# Mutating an antibody Fv against a YdhG-like domain-containing protein

The target is a YdhG-like domain-containing protein: MPKATAHLDQSGAPAMIDQRIAELSGWRGETLAHIRKLILSADAAIVEEFKWNQPVWSLQGIICTGEAYKAAIKTTFPKGASLEDPAGLFNSSLEGNVRRAIDFREGEGFDETAFIGLIRAAIALNAAGKTK

The starting antibody, numbered sequentially along each chain: VH: QVQLVQSGAEVKKPGASVKVSCKASGYTFTSYLINWVRQAPGQGLEWMGWIIPGDNNGNYAQKVQGRVTMTADTSTSTAYMDLRSLRSDDTAVYYCARLYSIFSKDSTDVWGQGTTVTVSS VL: DIVMTQTPLSLSVTPGQPASISCKSSQSLTVGNVSLYLYWYLQKPGQPPQLLIYKASKRASGVPDRFSGSGSGTDFTLKISRVEAEDVGIYYCMQDLKLPDTFGQGTKVEIK

All structures and binding outcomes here come from computation, and none has been measured.

## The heavy H1 and H2 loops and the light L1 and L2 loops

What happens with N to D at heavy position 59, in CDR-H2?

The mutation is predicted to be very harmful. Heavy N59 hydrogen-bonds to target R120 and the backbone of target S41, whereas the variant has no reliable pose. Aspartate might seem to suit an arginine, but it cannot donate a hydrogen bond, which the S41 backbone probably requires.

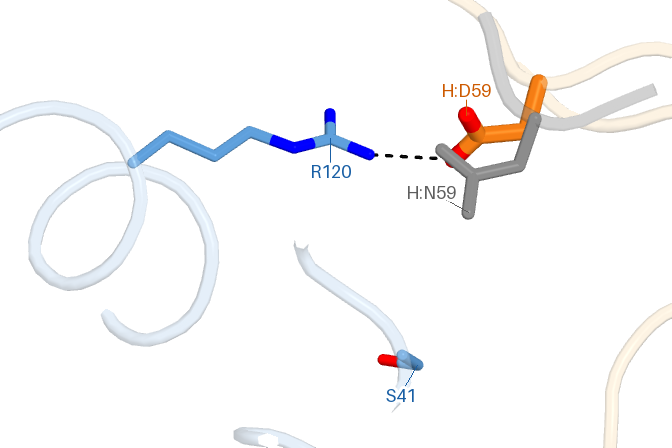
N to D at heavy position 59, with the old side chain gray, the new one orange, and target S41 and R120 blue. These views use one predicted model apiece and draw its polar contacts as dashes; the text counts only contacts that most of the models share.

How does N to V at light position 33, in CDR-L1, fare?

It ranks about the same and is not kept. The asparagine only grazes target A22 and S25, and valine makes no lasting contact, so this position seems to contribute little.

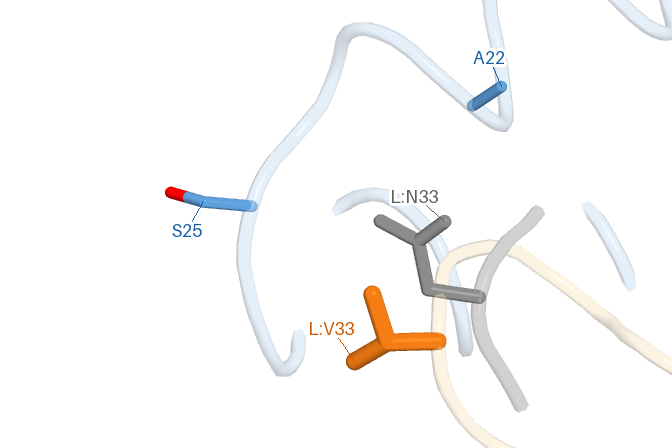
N to V at light position 33, with target A22 and S25.

What does K to H at light position 55, in CDR-L2, do?

The variant ranks far lower. Light K55 forms a salt bridge with target E30, and with histidine the antibody cannot be placed confidently. Shorter and mostly uncharged, histidine is probably a poor partner for that glutamate.

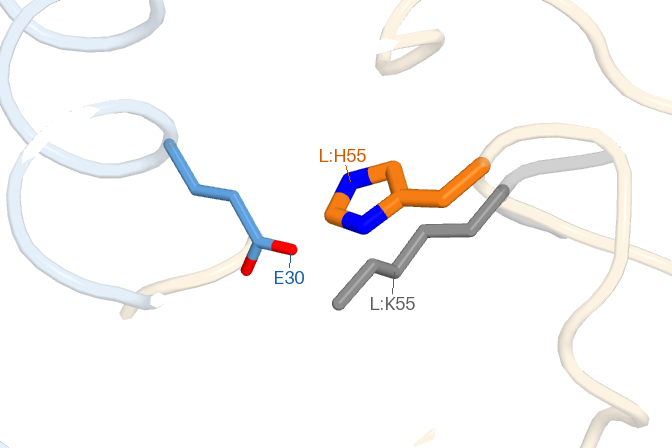
K to H at light position 55, with target E30.

What follows from Y to F at heavy position 32, in CDR-H1?

This step is predicted to be harmful. The tyrosine only brushes target T113, yet removing its hydroxyl leaves the pose uncertain. So faint a contact does not explain the loss.

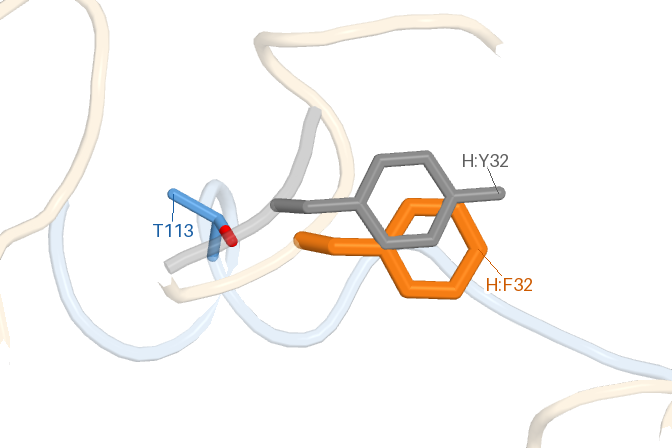
Y to F at heavy position 32, with target T113.

Where does L to S at light position 36, in CDR-L1, rank?

It ranks far below the start. The leucine rests against target E30, and the serine variant finds no dependable pose. Serine is probably too small and polar to supply that packing.

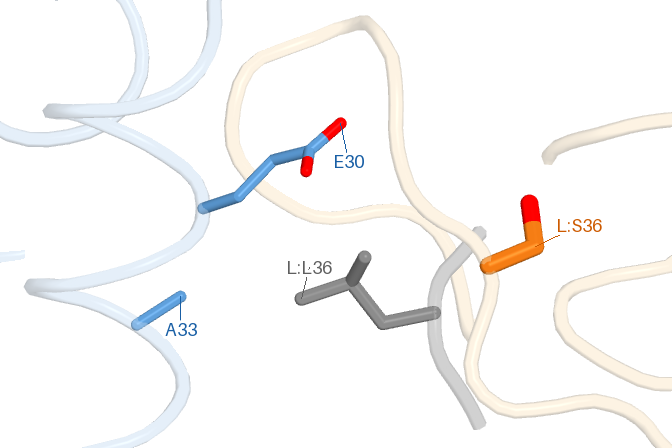
L to S at light position 36, overlaid on the earlier design's pose, with target E30 and A33.

And L to K at light position 36?

Lysine is also predicted to be very harmful. A positive charge near target E30 looks attractive, but again no trustworthy pose emerges. Together, the two mutations suggest that this position needs nonpolar packing. The start remains the best design so far.

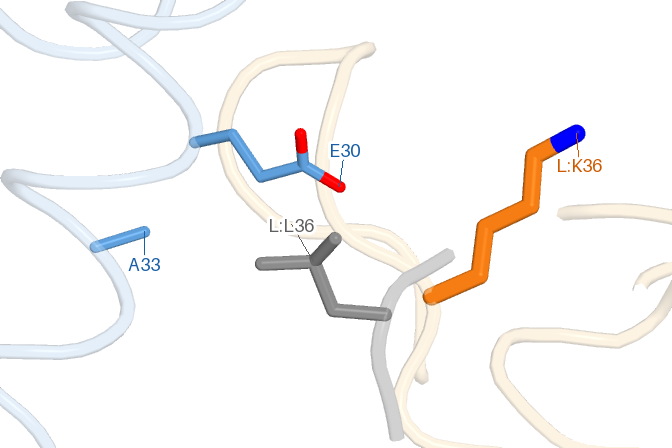
L to K at light position 36, with target E30 and A33.

## The light L3 and heavy H3 loops

What is the effect of D to Y at light position 101, in CDR-L3?

It is predicted to be helpful and gives the best design so far. The aspartate has no stable target contact, while tyrosine just reaches target K37. Elsewhere, heavy K105 gains packing against target F110. With so little direct contact, the benefit may come from how the ring supports neighbouring loops.

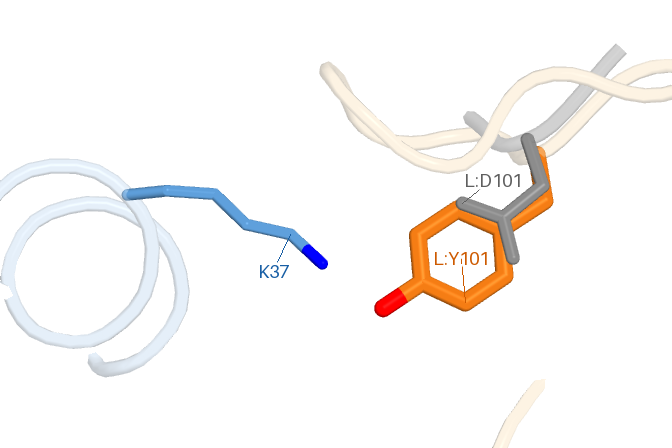
D to Y at light position 101, with target K37.

What if S to F at heavy position 104, in CDR-H3, comes with L to F at light position 99, in CDR-L3?

The pair is predicted to be harmless but no better, and neither mutation is carried forward. Heavy position 104 loses its backbone hydrogen bond to target E112, while light position 99 lies against target S41 with either side chain.

Elsewhere, light N33 gains packing with target A22, and light Y37 gains hydrogen bonds to the backbone of target A33 and H34. Heavy W50 loses its packing with target R120, as does heavy K105 with target G109 and F110. These gains and losses may cancel.

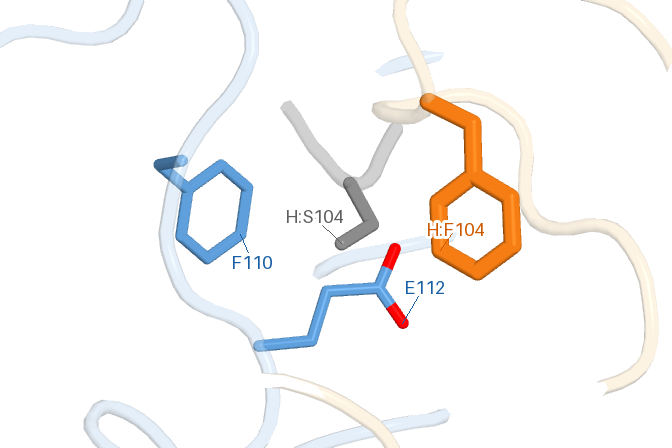
S to F at heavy position 104, with target F110 and E112.

How do S to P at heavy position 101 and I to L at heavy position 102, both in CDR-H3, fare together?

The design ranks higher, and both mutations are kept. Proline gives up the serine's hydrogen bond to target E112, and heavy K105 loses its packing with target F110. However, where isoleucine makes no steady contact, heavy L102 settles against target H34 and bonds to target E112 through its backbone. Proline may stiffen the loop while leucine improves the fit, but this step cannot separate their contributions.

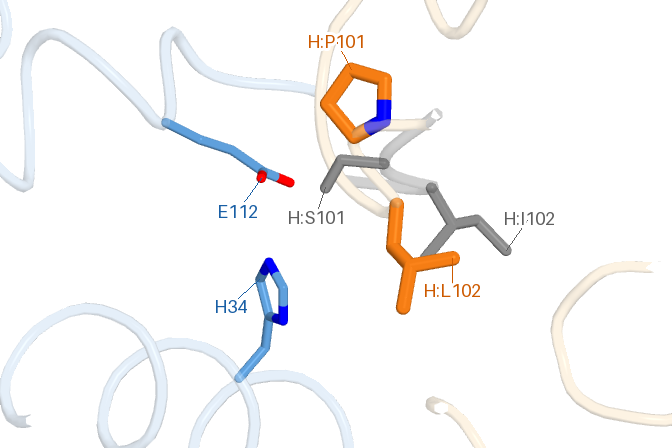
S to P at heavy position 101 and I to L at heavy position 102, with target H34 and E112.

## Around target T113

What comes of I to N at heavy position 52, in CDR-H2?

The mutation is predicted to be helpful and joins the best design so far. Isoleucine packs against target T113 and I116; asparagine keeps the T113 packing and adds a hydrogen bond to that residue's backbone. The new bond apparently outweighs several losses: heavy W50 no longer packs against target I116, and heavy N57 and N59 lose their hydrogen bonds to target R120.

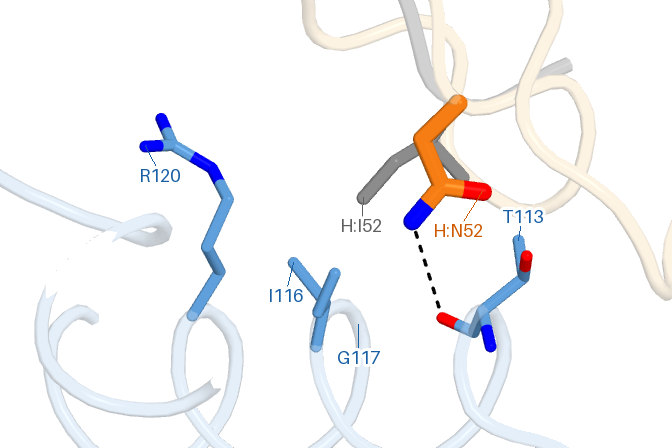
I to N at heavy position 52, with target T113, I116, G117 and R120.

How does L to Y at heavy position 33, in CDR-H1, compare?

It ranks far lower. Leucine packs against target T113 and I116 and makes a backbone hydrogen bond to T113, while tyrosine retains only the T113 packing. Heavy N52 also loses its hold on T113, and heavy N59 its bond to target S41. The larger ring probably crowds the site and displaces its neighbours.

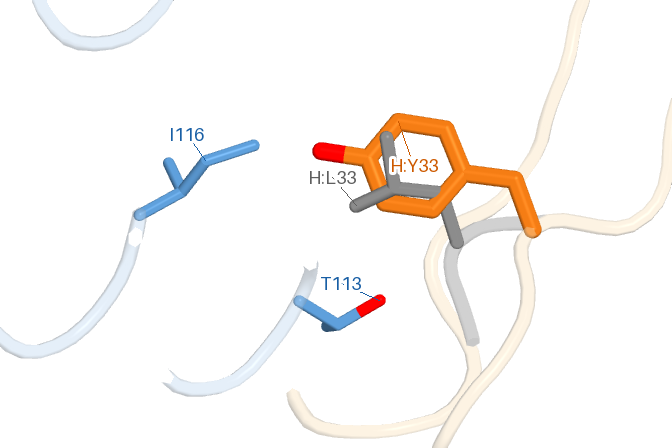
L to Y at heavy position 33, with target T113 and I116.

## Around target H34 and R120

What results from combining F to N at heavy position 103, in CDR-H3, with Y to T at light position 101, in CDR-L3?

The combination is predicted to be very harmful. Heavy F103 nestles among target E30, T31, H34 and F110, and its backbone bonds to target F110 and E112. Asparagine keeps only the H34 contact, and light T101 loses the tyrosine's faint touch on target K37.

Heavy L33 and S104 also lose backbone hydrogen bonds and heavy K105 its packing, although heavy T30 gains a bond to target T113. Removing the phenylalanine ring is the likelier cause, but neither mutation is tested alone.

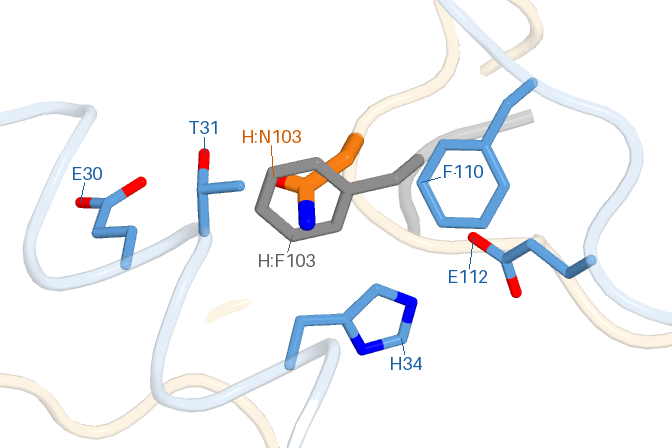
F to N at heavy position 103, with target E30, T31, H34, F110 and E112.

What does N to G at heavy position 57, in CDR-H2, change?

The ranking stays about level, so asparagine is retained. Its packing against target R120 fades to a graze with glycine. Meanwhile, heavy W50 packs against that arginine and the backbone of heavy G58 bonds to it, which may compensate.

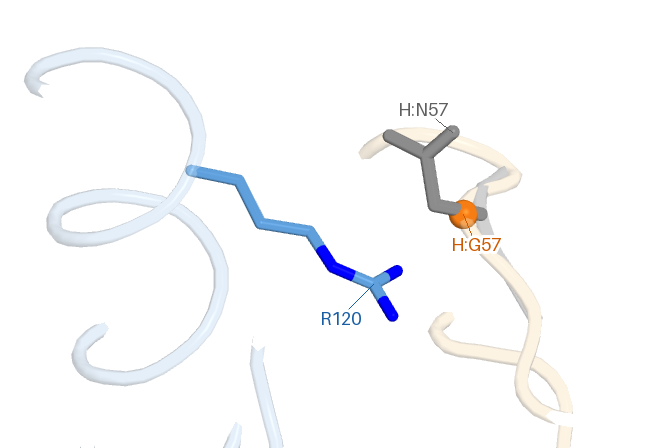
N to G at heavy position 57, with target R120.

Where does L to T at heavy position 102, in CDR-H3, rank?

It ranks lower than the best design so far. Threonine preserves both the packing with target H34 and the backbone bond to target E112. Further along the loop, however, heavy F103 loses its backbone bond to target F110, heavy S104 its bond to target E112, and heavy K105 its contact with target G109. Threonine, like the original isoleucine, branches next to the backbone, which may suit this loop's shape less well.

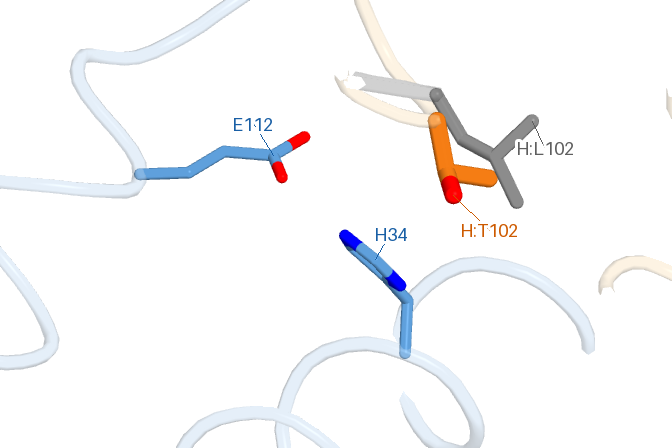
L to T at heavy position 102, with target H34 and E112.

What happens with Y to K at light position 37, in CDR-L1?

This step is predicted to be very harmful. The tyrosine hydrogen-bonds to target H34 and lies against target H34 and K37, while the variant has no convincing pose. Lysine probably cannot replace the ring's flat surface, and target K37 may repel its charge.

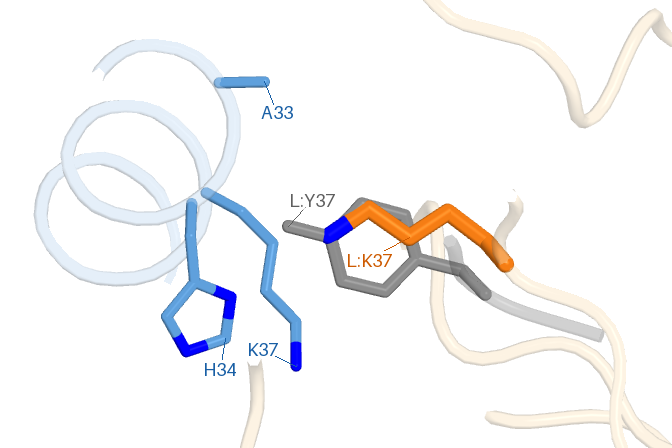
Y to K at light position 37, overlaid on the earlier design's pose, with target A33, H34 and K37.

## The whole interface

The best design overall: VH: QVQLVQSGAEVKKPGASVKVSCKASGYTFTSYLINWVRQAPGQGLEWMGWINPGDNNGNYAQKVQGRVTMTADTSTSTAYMDLRSLRSDDTAVYYCARLYPLFSKDSTDVWGQGTTVTVSS VL: DIVMTQTPLSLSVTPGQPASISCKSSQSLTVGNVSLYLYWYLQKPGQPPQLLIYKASKRASGVPDRFSGSGSGTDFTLKISRVEAEDVGIYYCMQDLKLPYTFGQGTKVEIK

It carries I to N at heavy position 52, S to P at heavy position 101, I to L at heavy position 102, and D to Y at light position 101. It ranks far higher than the start, and its interface is predicted with confidence.

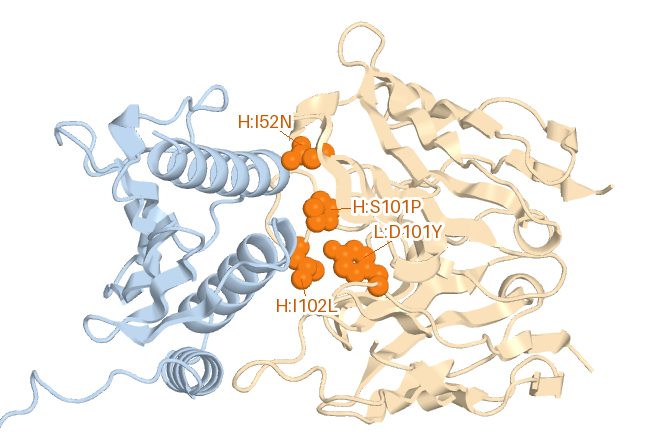
The final complex, with the target pale blue, the antibody pale orange, and side chains that differ from the start as orange spheres.

Along the target helix bearing E30, H34 and K37, the predictions favor nonpolar leucine at light 36, tyrosine at light 37 and positively charged lysine at light 55. They also favor tyrosine over aspartate at light 101. In heavy CDR-H3, they prefer proline, leucine and phenylalanine at 101 to 103, with the latter two packing against target H34 while the loop backbone bonds to target F110 and E112.

Around target T113 and S41, they favor leucine at heavy 33 and asparagines at heavy 52 and 59, whose amides can bond to the target's backbone. Light 33 and heavy 57 tolerate the replacements tried. The predictions argue against a bulky ring at heavy 33, an acid at heavy 59, threonine at heavy 102, loss of the hydroxyl at heavy 32 or the charge at light 55, and trading the packing side chains at light 36 and 37 for small polar or charged ones.